Interviewer: The target is an M67 family peptidase from a Nitrososphaeria archaeon, possibly a single domain of it: MLKIEIRKEHLEEIIKHCSEVYPEECCGLLVGKRCGEKIVVEDFKSTANVFEGDRRFRYTIDPKEYLEVDRIASEKGLEIVGAFHSHTFYGVNPSLKDLELAIPTYVYLIISFLGIHVNFKAWMINEHLKSFSEVVIETV

The starting nanobody, numbered sequentially along its chain, is: EVQLQASGGGLVQAGGSLRLSCAASRSSGEFLISGWYRQAPGKQRELVASIFRSGYTDYPDSVKGRFAISRDNAENTVYLQMNSLKPEDTAVYYCNTLASGLRQFWGQGTQVTVSS

Predicted structure:
Amino acid sequence: MLKIEIRKEHLEEIIKHCSEVYPEECCGLLVGKRCGEKIVVEDFKSTANVFEGDRRFRYTIDPKEYLEVDRIASEKGLEIVGAFHSHTFYGVNPSLKDLELAIPTYVYLIISFLGIHVNFKAWMINEHLKSFSEVVIETV
Amino acid sequence: EVQLQASGGGLVQAGGSLRLSCAASRSSGEFLISGWYRQAPGKQRELVASIFRSGYTDYPDSVKGRFAISRDNAENTVYLQMNSLKPEDTAVYYCNTLASGLRQFWGQGTQVTVSS
Repeated sequence: MLKIEIRKEHLEEIIKHCSEVYPEECCGLLVGKRCGEKIVVEDFKSTANVFEGDRRFRYTIDPKEYLEVDRIASEKGLEIVGAFHSHTFYGVNPSLKDLELAIPTYVYLIISFLGIHVNFKAWMINEHLKSFSEVVIETV
Repeated sequence: EVQLQASGGGLVQAGGSLRLSCAASRSSGEFLISGWYRQAPGKQRELVASIFRSGYTDYPDSVKGRFAISRDNAENTVYLQMNSLKPEDTAVYYCNTLASGLRQFWGQGTQVTVSS
């Protein structure tokens, strides 16, 4: 069963970043290693949401930041293992657009501020079912 | 242990104003989201103001234009300014803050009574 391991302090910083840009969706990249059925998140990068439409409902990670993060990760023997974004007015379930744009090897961490409460879940696409499966989050 | 201390309630005549405050008794870290709720006898608790770290504020129609939430990060205190008070605003008011470390804190309630 696939799991994601993430440090508590990183998760807290991600949520803080998302609260700083509310009501726009936040986004960013997860950096780490793949260890069998576990993804170990060792770092993250909060990135600008450069979606040209209403950023309260969609996000786009800045391609320049993506390339920079990829280069830095490679220099450290790491890789981009996933992404995060927030939902401002709905829950932690991925949208149809999230499914359409999902990269099969990435884990997706979704943070929700629905009802001004903070919830989060992790997801990975199941290519056979064309749907997301929940990934267990282990906080260290 | 961090607790929030709410104050500023009391008895006021209709049309009057009150300012509620809610301060952490010890350092609670940086706030992420703060809100004020109220509950009148026999009614469900309702959110009447919220403020995010971004500065974004929101209010239900019942209080929009009359209530204003603000936060003083230096004093680690959230405020609710209530103007043009009506008897229907009578309730116990509670503050809530989600802080860094993802800890959520509730204040003790403070009674607001608006007389005709």

Designer: All structures and binding outcomes here are computed rather than measured.

Interviewer: Is Leu102Pro, in the binder's CDR3, predicted to favour binding or disfavour it?

Designer: It strongly disfavours it. Leu102 rests against Glu12 and Ile15 on a target helix, and with proline no reliable binding mode emerges. Proline is shorter and restricts the backbone, so it may both lose that contact and distort the loop. The starting design remains the parent.

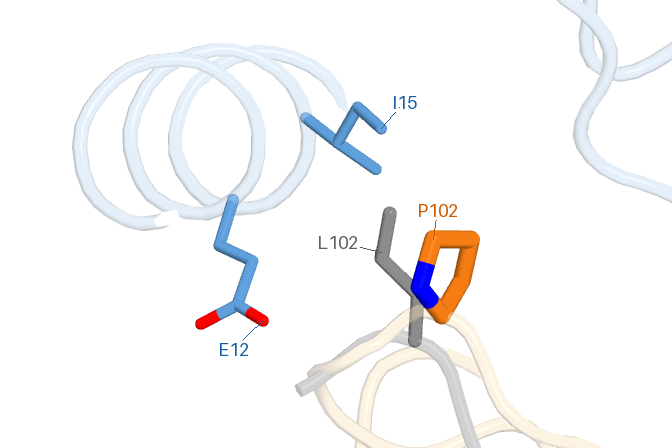
Leu102Pro beside target Glu12 and Ile15, with the old side chain gray, the new one orange and target residues blue. Each close-up shows one of several predicted models, with close polar atoms joined by dashes; only those that persist from model to model count as bonds in the text.

Interviewer: Would a Gly29Glu variant, changed in CDR1, be expected to outcompete the parent?

Designer: Yes, plausibly it would, and it becomes the parent. Neither residue holds a steady target contact, so the effect looks indirect, perhaps through a less flexible loop. Binder Glu30 settles against target Lys16. Around target Ile116, the binder's Leu47, Ser50 and Phe52 lose contact, while Asn96 moves in and Gln104 hydrogen-bonds to the backbone.

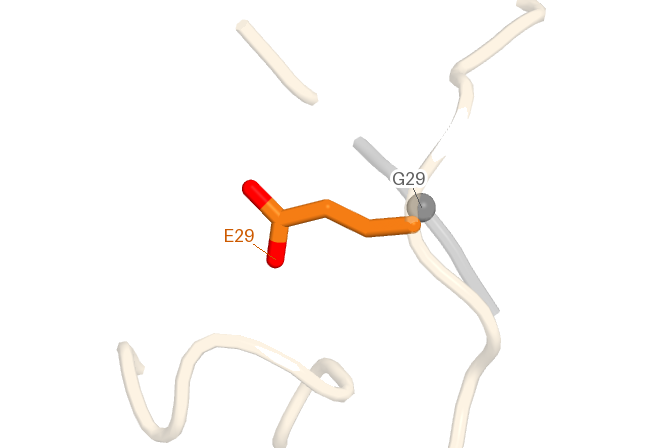
Gly29Glu, with no target residue close enough to be drawn.

Interviewer: How does Asn96Lys+Ser100Ala, both in CDR3, change predicted affinity?

Designer: It probably lowers it. Asn96 sits against target Ile116, whereas lysine only grazes His117, and position 100 brushes target Glu12 either way. Binder Gln104 also loses its hydrogen bonds to Ile116 and His117. A long, charged side chain may suit that greasy spot poorly, but this step cannot separate the substitutions.

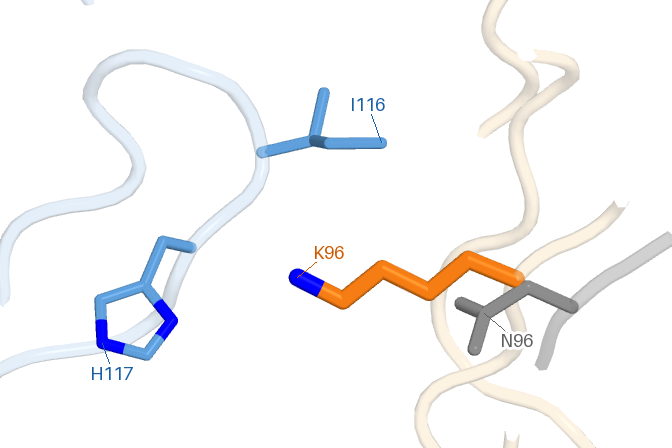
Asn96Lys with target Ile116 and His117.

Interviewer: Does the prediction favour Ile33Val+Ser100Thr, in CDR1 and CDR3?

Designer: It disfavours the pair. Ile33 touches both Phe113 and Ile116 of the target, while the shorter valine reaches only Ile116. Threonine, like serine, just skims target Glu12, and binder Gln104 loses its bond to the Ile116 backbone. Reduced hydrophobic contact is a reasonable suspect, though threonine may contribute.

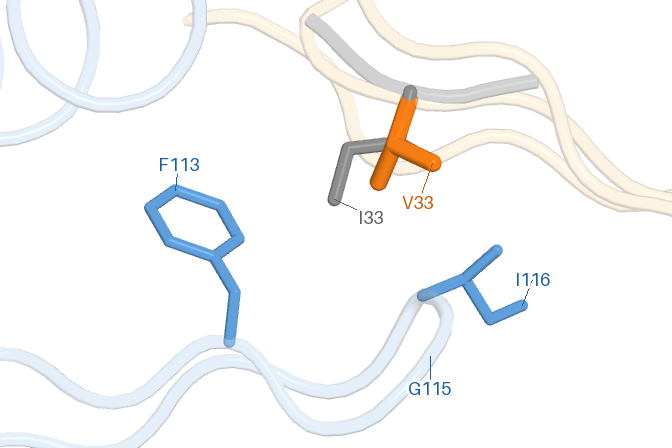
Ile33Val with target Phe113, Gly115 and Ile116.

Interviewer: Would Ser54Tyr, in CDR2, be expected to beat the parent?

Designer: Yes, plausibly, and it is carried forward. Ser54 hydrogen-bonds to the backbone of target Ser19 and Tyr22 and touches Glu20 and Val21; tyrosine keeps only the Glu20 contact. Elsewhere, binder Ile33 and Leu47 reach target Gly115, Leu47 also meets Leu114, and binder Arg53 draws away from Lys16 and Ser19. The local contacts don't explain the gain, which may reflect that wider shift.

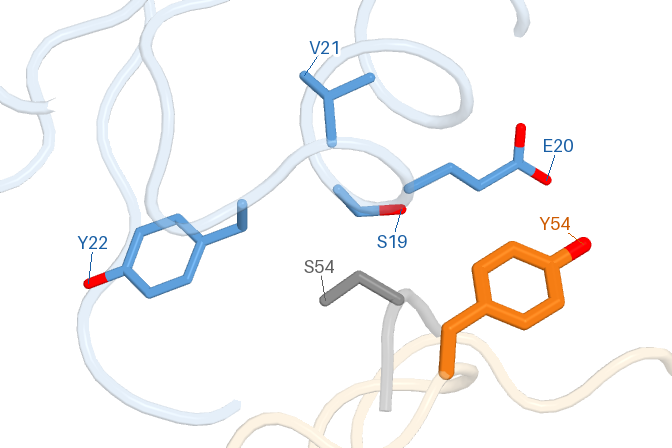
Ser54Tyr with target Ser19, Glu20, Val21 and Tyr22.

Interviewer: On this parent, what does Asn96Lys+Ser100Ala do to predicted affinity?

Designer: It probably lowers it sharply. In the parent, Asn96 still lies against target Ile116 and Ser100 has no steady partner. The variant yields no dependable placement on the target, so there are no new contacts to read.

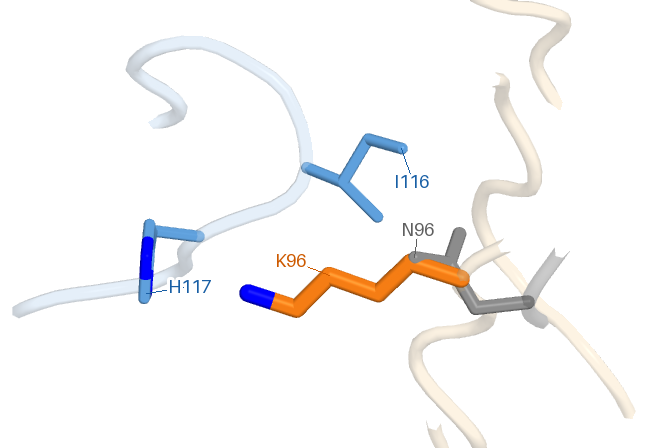
Asn96Lys with target Ile116 and His117.

Interviewer: Is Asn96Lys alone predicted to help binding or hinder it?

Designer: It hinders it greatly. Again no trustworthy complex forms, so lysine is enough to do the damage without Ser100Ala. I infer that the space beside target Ile116 cannot comfortably take its length, its charge, or both.

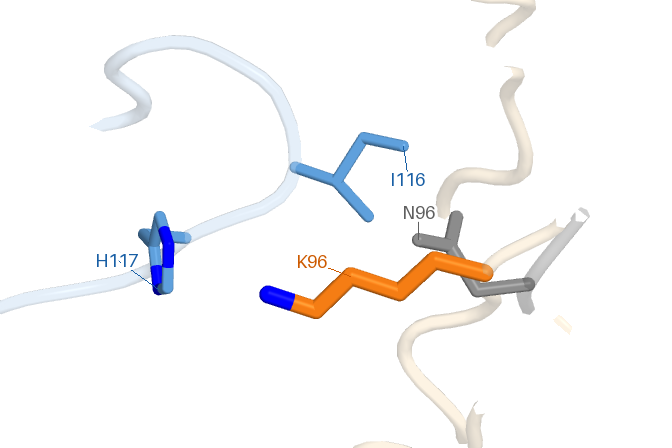
Asn96Lys, as a single substitution, with target Ile116 and His117.

Interviewer: Would Asp58Asn+Asn96Ala, in CDR2 and CDR3, be expected to outcompete the parent?

Designer: Yes, plausibly by a wide margin, and this is the new parent. Asp58 only grazes target Tyr22, whereas Asn58 hydrogen-bonds to it. Ala96 keeps the contact with target Ile116, although binder Ile33 lets go of Gly115 and Leu47 of Leu114. A neutral amide may suit Tyr22 better, and a methyl group avoids burying polar atoms against isoleucine. Either substitution, or both, could be responsible.

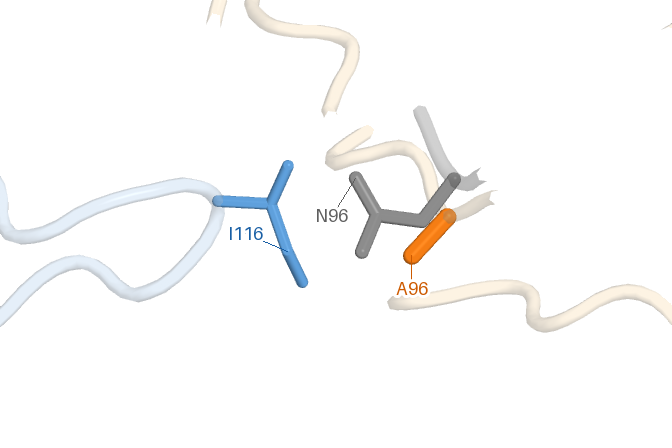
Asn96Ala with target Ile116.

Interviewer: How does Tyr54Phe change predicted affinity?

Designer: It probably leaves it unchanged. Both rings lie against target Glu20, which suggests that the tyrosine hydroxyl adds little. The parent keeps Tyr54.

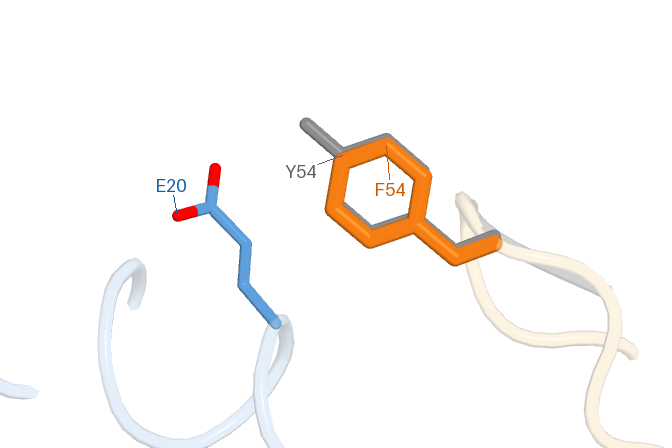
Tyr54Phe with target Glu20.

Interviewer: Is the reversion, Tyr54Ser, predicted to favour binding or disfavour it?

Designer: Neither, it seems. Serine still touches target Glu20 and recovers the hydrogen bonds to the backbone of Ser19 and Tyr22, while binder Arg53 returns to Ser19. Those contacts may compensate for the ring. Tyr54 stays, but its earlier advantage doesn't show in this parent, so it may depend on the surrounding sequence.

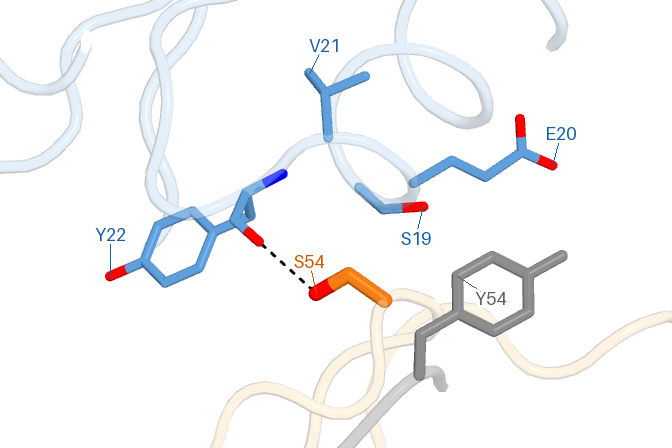
Tyr54Ser with target Ser19, Glu20, Val21 and Tyr22.

Interviewer: Would Leu102Glu be expected to win against the parent?

Designer: No, plausibly it would lose. Leucine contacts target Glu12 and Ile15; glutamate leaves Glu12 and lies against Ile15, Val118 and Phe120. Binder Leu98 also reaches target Phe113. The added contacts probably don't pay for placing a carboxylate among hydrophobic side chains and near another acid.

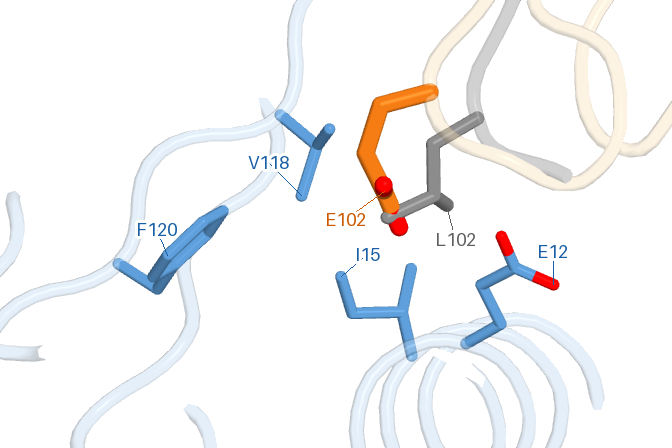
Leu102Glu with target Glu12, Ile15, Val118 and Phe120.

Interviewer: What happens to predicted affinity with Glu30Asp, in CDR1?

Designer: Probably very little, so Glu30 stays. It forms a salt bridge with target Lys16, and the shorter aspartate makes no lasting contact. That bridge seems dispensable, perhaps because water competes well for both charges.

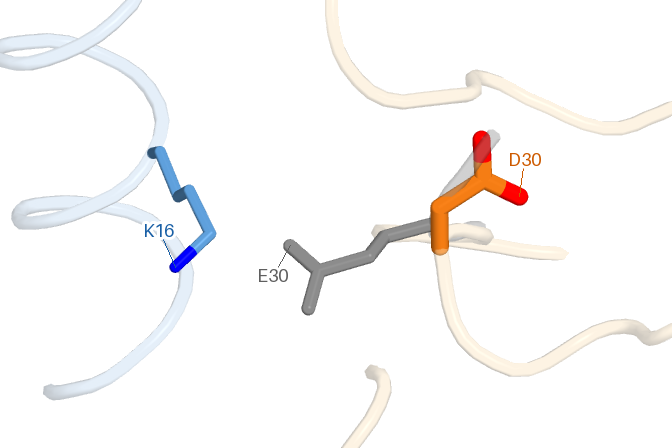
Glu30Asp with target Lys16.

Interviewer: Does the prediction favour Ile33Phe+Gly101His, in CDR1 and CDR3?

Designer: It heavily disfavours it. In the parent, Ile33 fits against target Phe113 and Ile116, and Gly101 lightly touches Glu12. The variant has no credible bound arrangement. Both substitutions add bulk, so crowding is possible, but I cannot assign it to either.

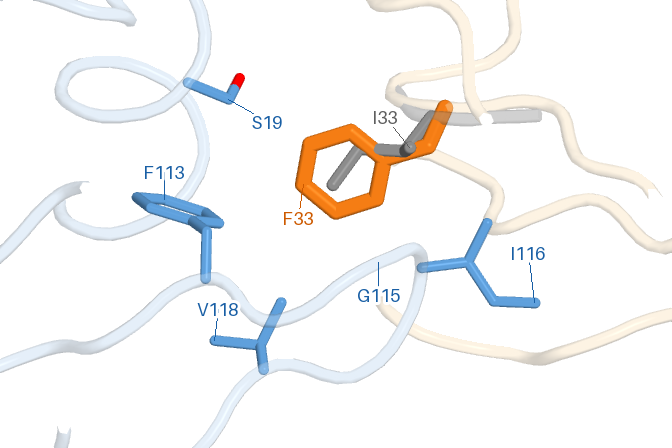
Ile33Phe with target Ser19, Phe113, Gly115, Ile116 and Val118.

Interviewer: Would Ile33Met be expected to outcompete the parent?

Designer: No, plausibly it would lose badly. Methionine touches the same target residues, Phe113 and Ile116. The salt bridge from binder Glu30 to target Lys16 disappears, but Glu30Asp loses that at no evident cost, so the contacts don't explain the drop. Isoleucine's compact, branched shape may matter more than hydrophobicity alone.

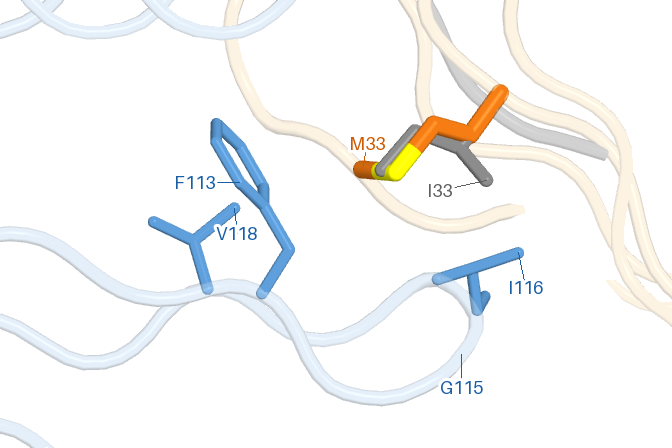
Ile33Met with target Phe113, Gly115, Ile116 and Val118.

Interviewer: How does Gln104Asn, in CDR3, change predicted affinity?

Designer: It probably leaves it about the same, and the parent stands. Both amides touch target Ile116 and hydrogen-bond to His117, and asparagine adds a bond to the Ile116 backbone. Binder Leu98 gains target Phe113, while Glu30 loses its bridge to Lys16. Either amide length appears to serve.

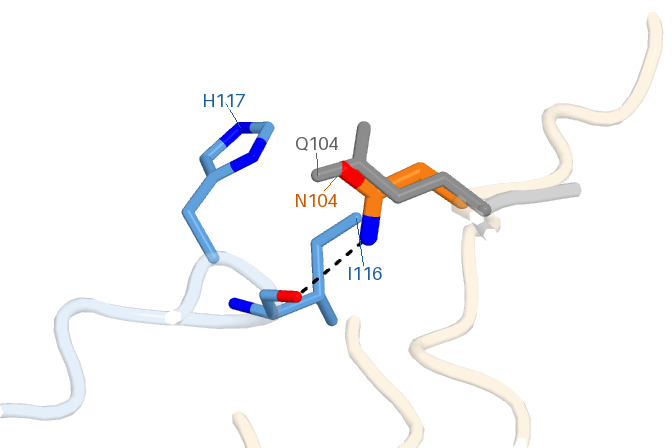
Gln104Asn with target Ile116 and His117.

Interviewer: Which design comes out best overall?

Designer: The one carrying Gly29Glu+Ser54Tyr+Asp58Asn+Asn96Ala. It is predicted to bind far better than the start, with a confidently modelled interface: EVQLQASGGGLVQAGGSLRLSCAASRSSEEFLISGWYRQAPGKQRELVASIFRYGYTNYPDSVKGRFAISRDNAENTVYLQMNSLKPEDTAVYYCATLASGLRQFWGQGTQVTVSS

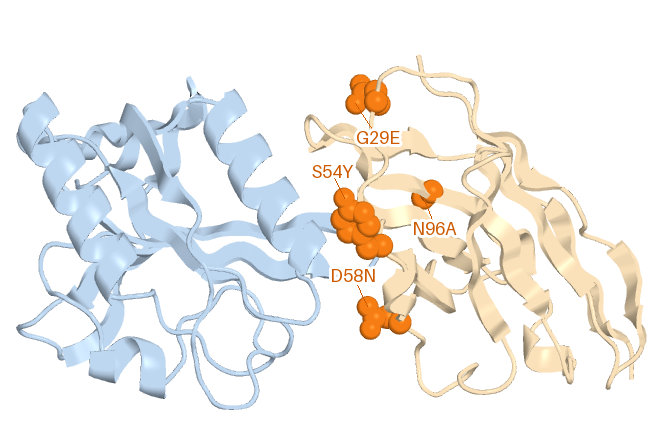
The whole final complex, with the target pale blue, the binder pale orange and side chains that differ from the start as orange spheres.

Interviewer: What does this target want from a binder?

Designer: The predictions favour a close, largely hydrophobic fit around target Ile116 and nearby Phe113 and Val118. Binder Ile33, Tyr37, Ala96, Leu98, Gln104 and Trp106 surround Ile116, and Tyr37 also hydrogen-bonds to its backbone. They prefer isoleucine at 33 and a small, uncharged residue at 96, and accept either amide at 104 to bond with target His117.

On the target helix, they favour binder Leu102 against Glu12 and Ile15. Target Tyr22 is met by the binder's aromatic Phe52 and Tyr56 and by a hydrogen bond from Asn58, whose benefit is seen only together with Ala96. Glutamate is preferred to glycine at 29, apparently indirectly. Position 54 accepts tyrosine, phenylalanine or serine in the final design, and the salt bridge to target Lys16 looks optional.

The predictions argue against lysine at 96, proline or glutamate at 102, and methionine at 33. Valine and phenylalanine at 33 are also suspect, though each appears only alongside another substitution.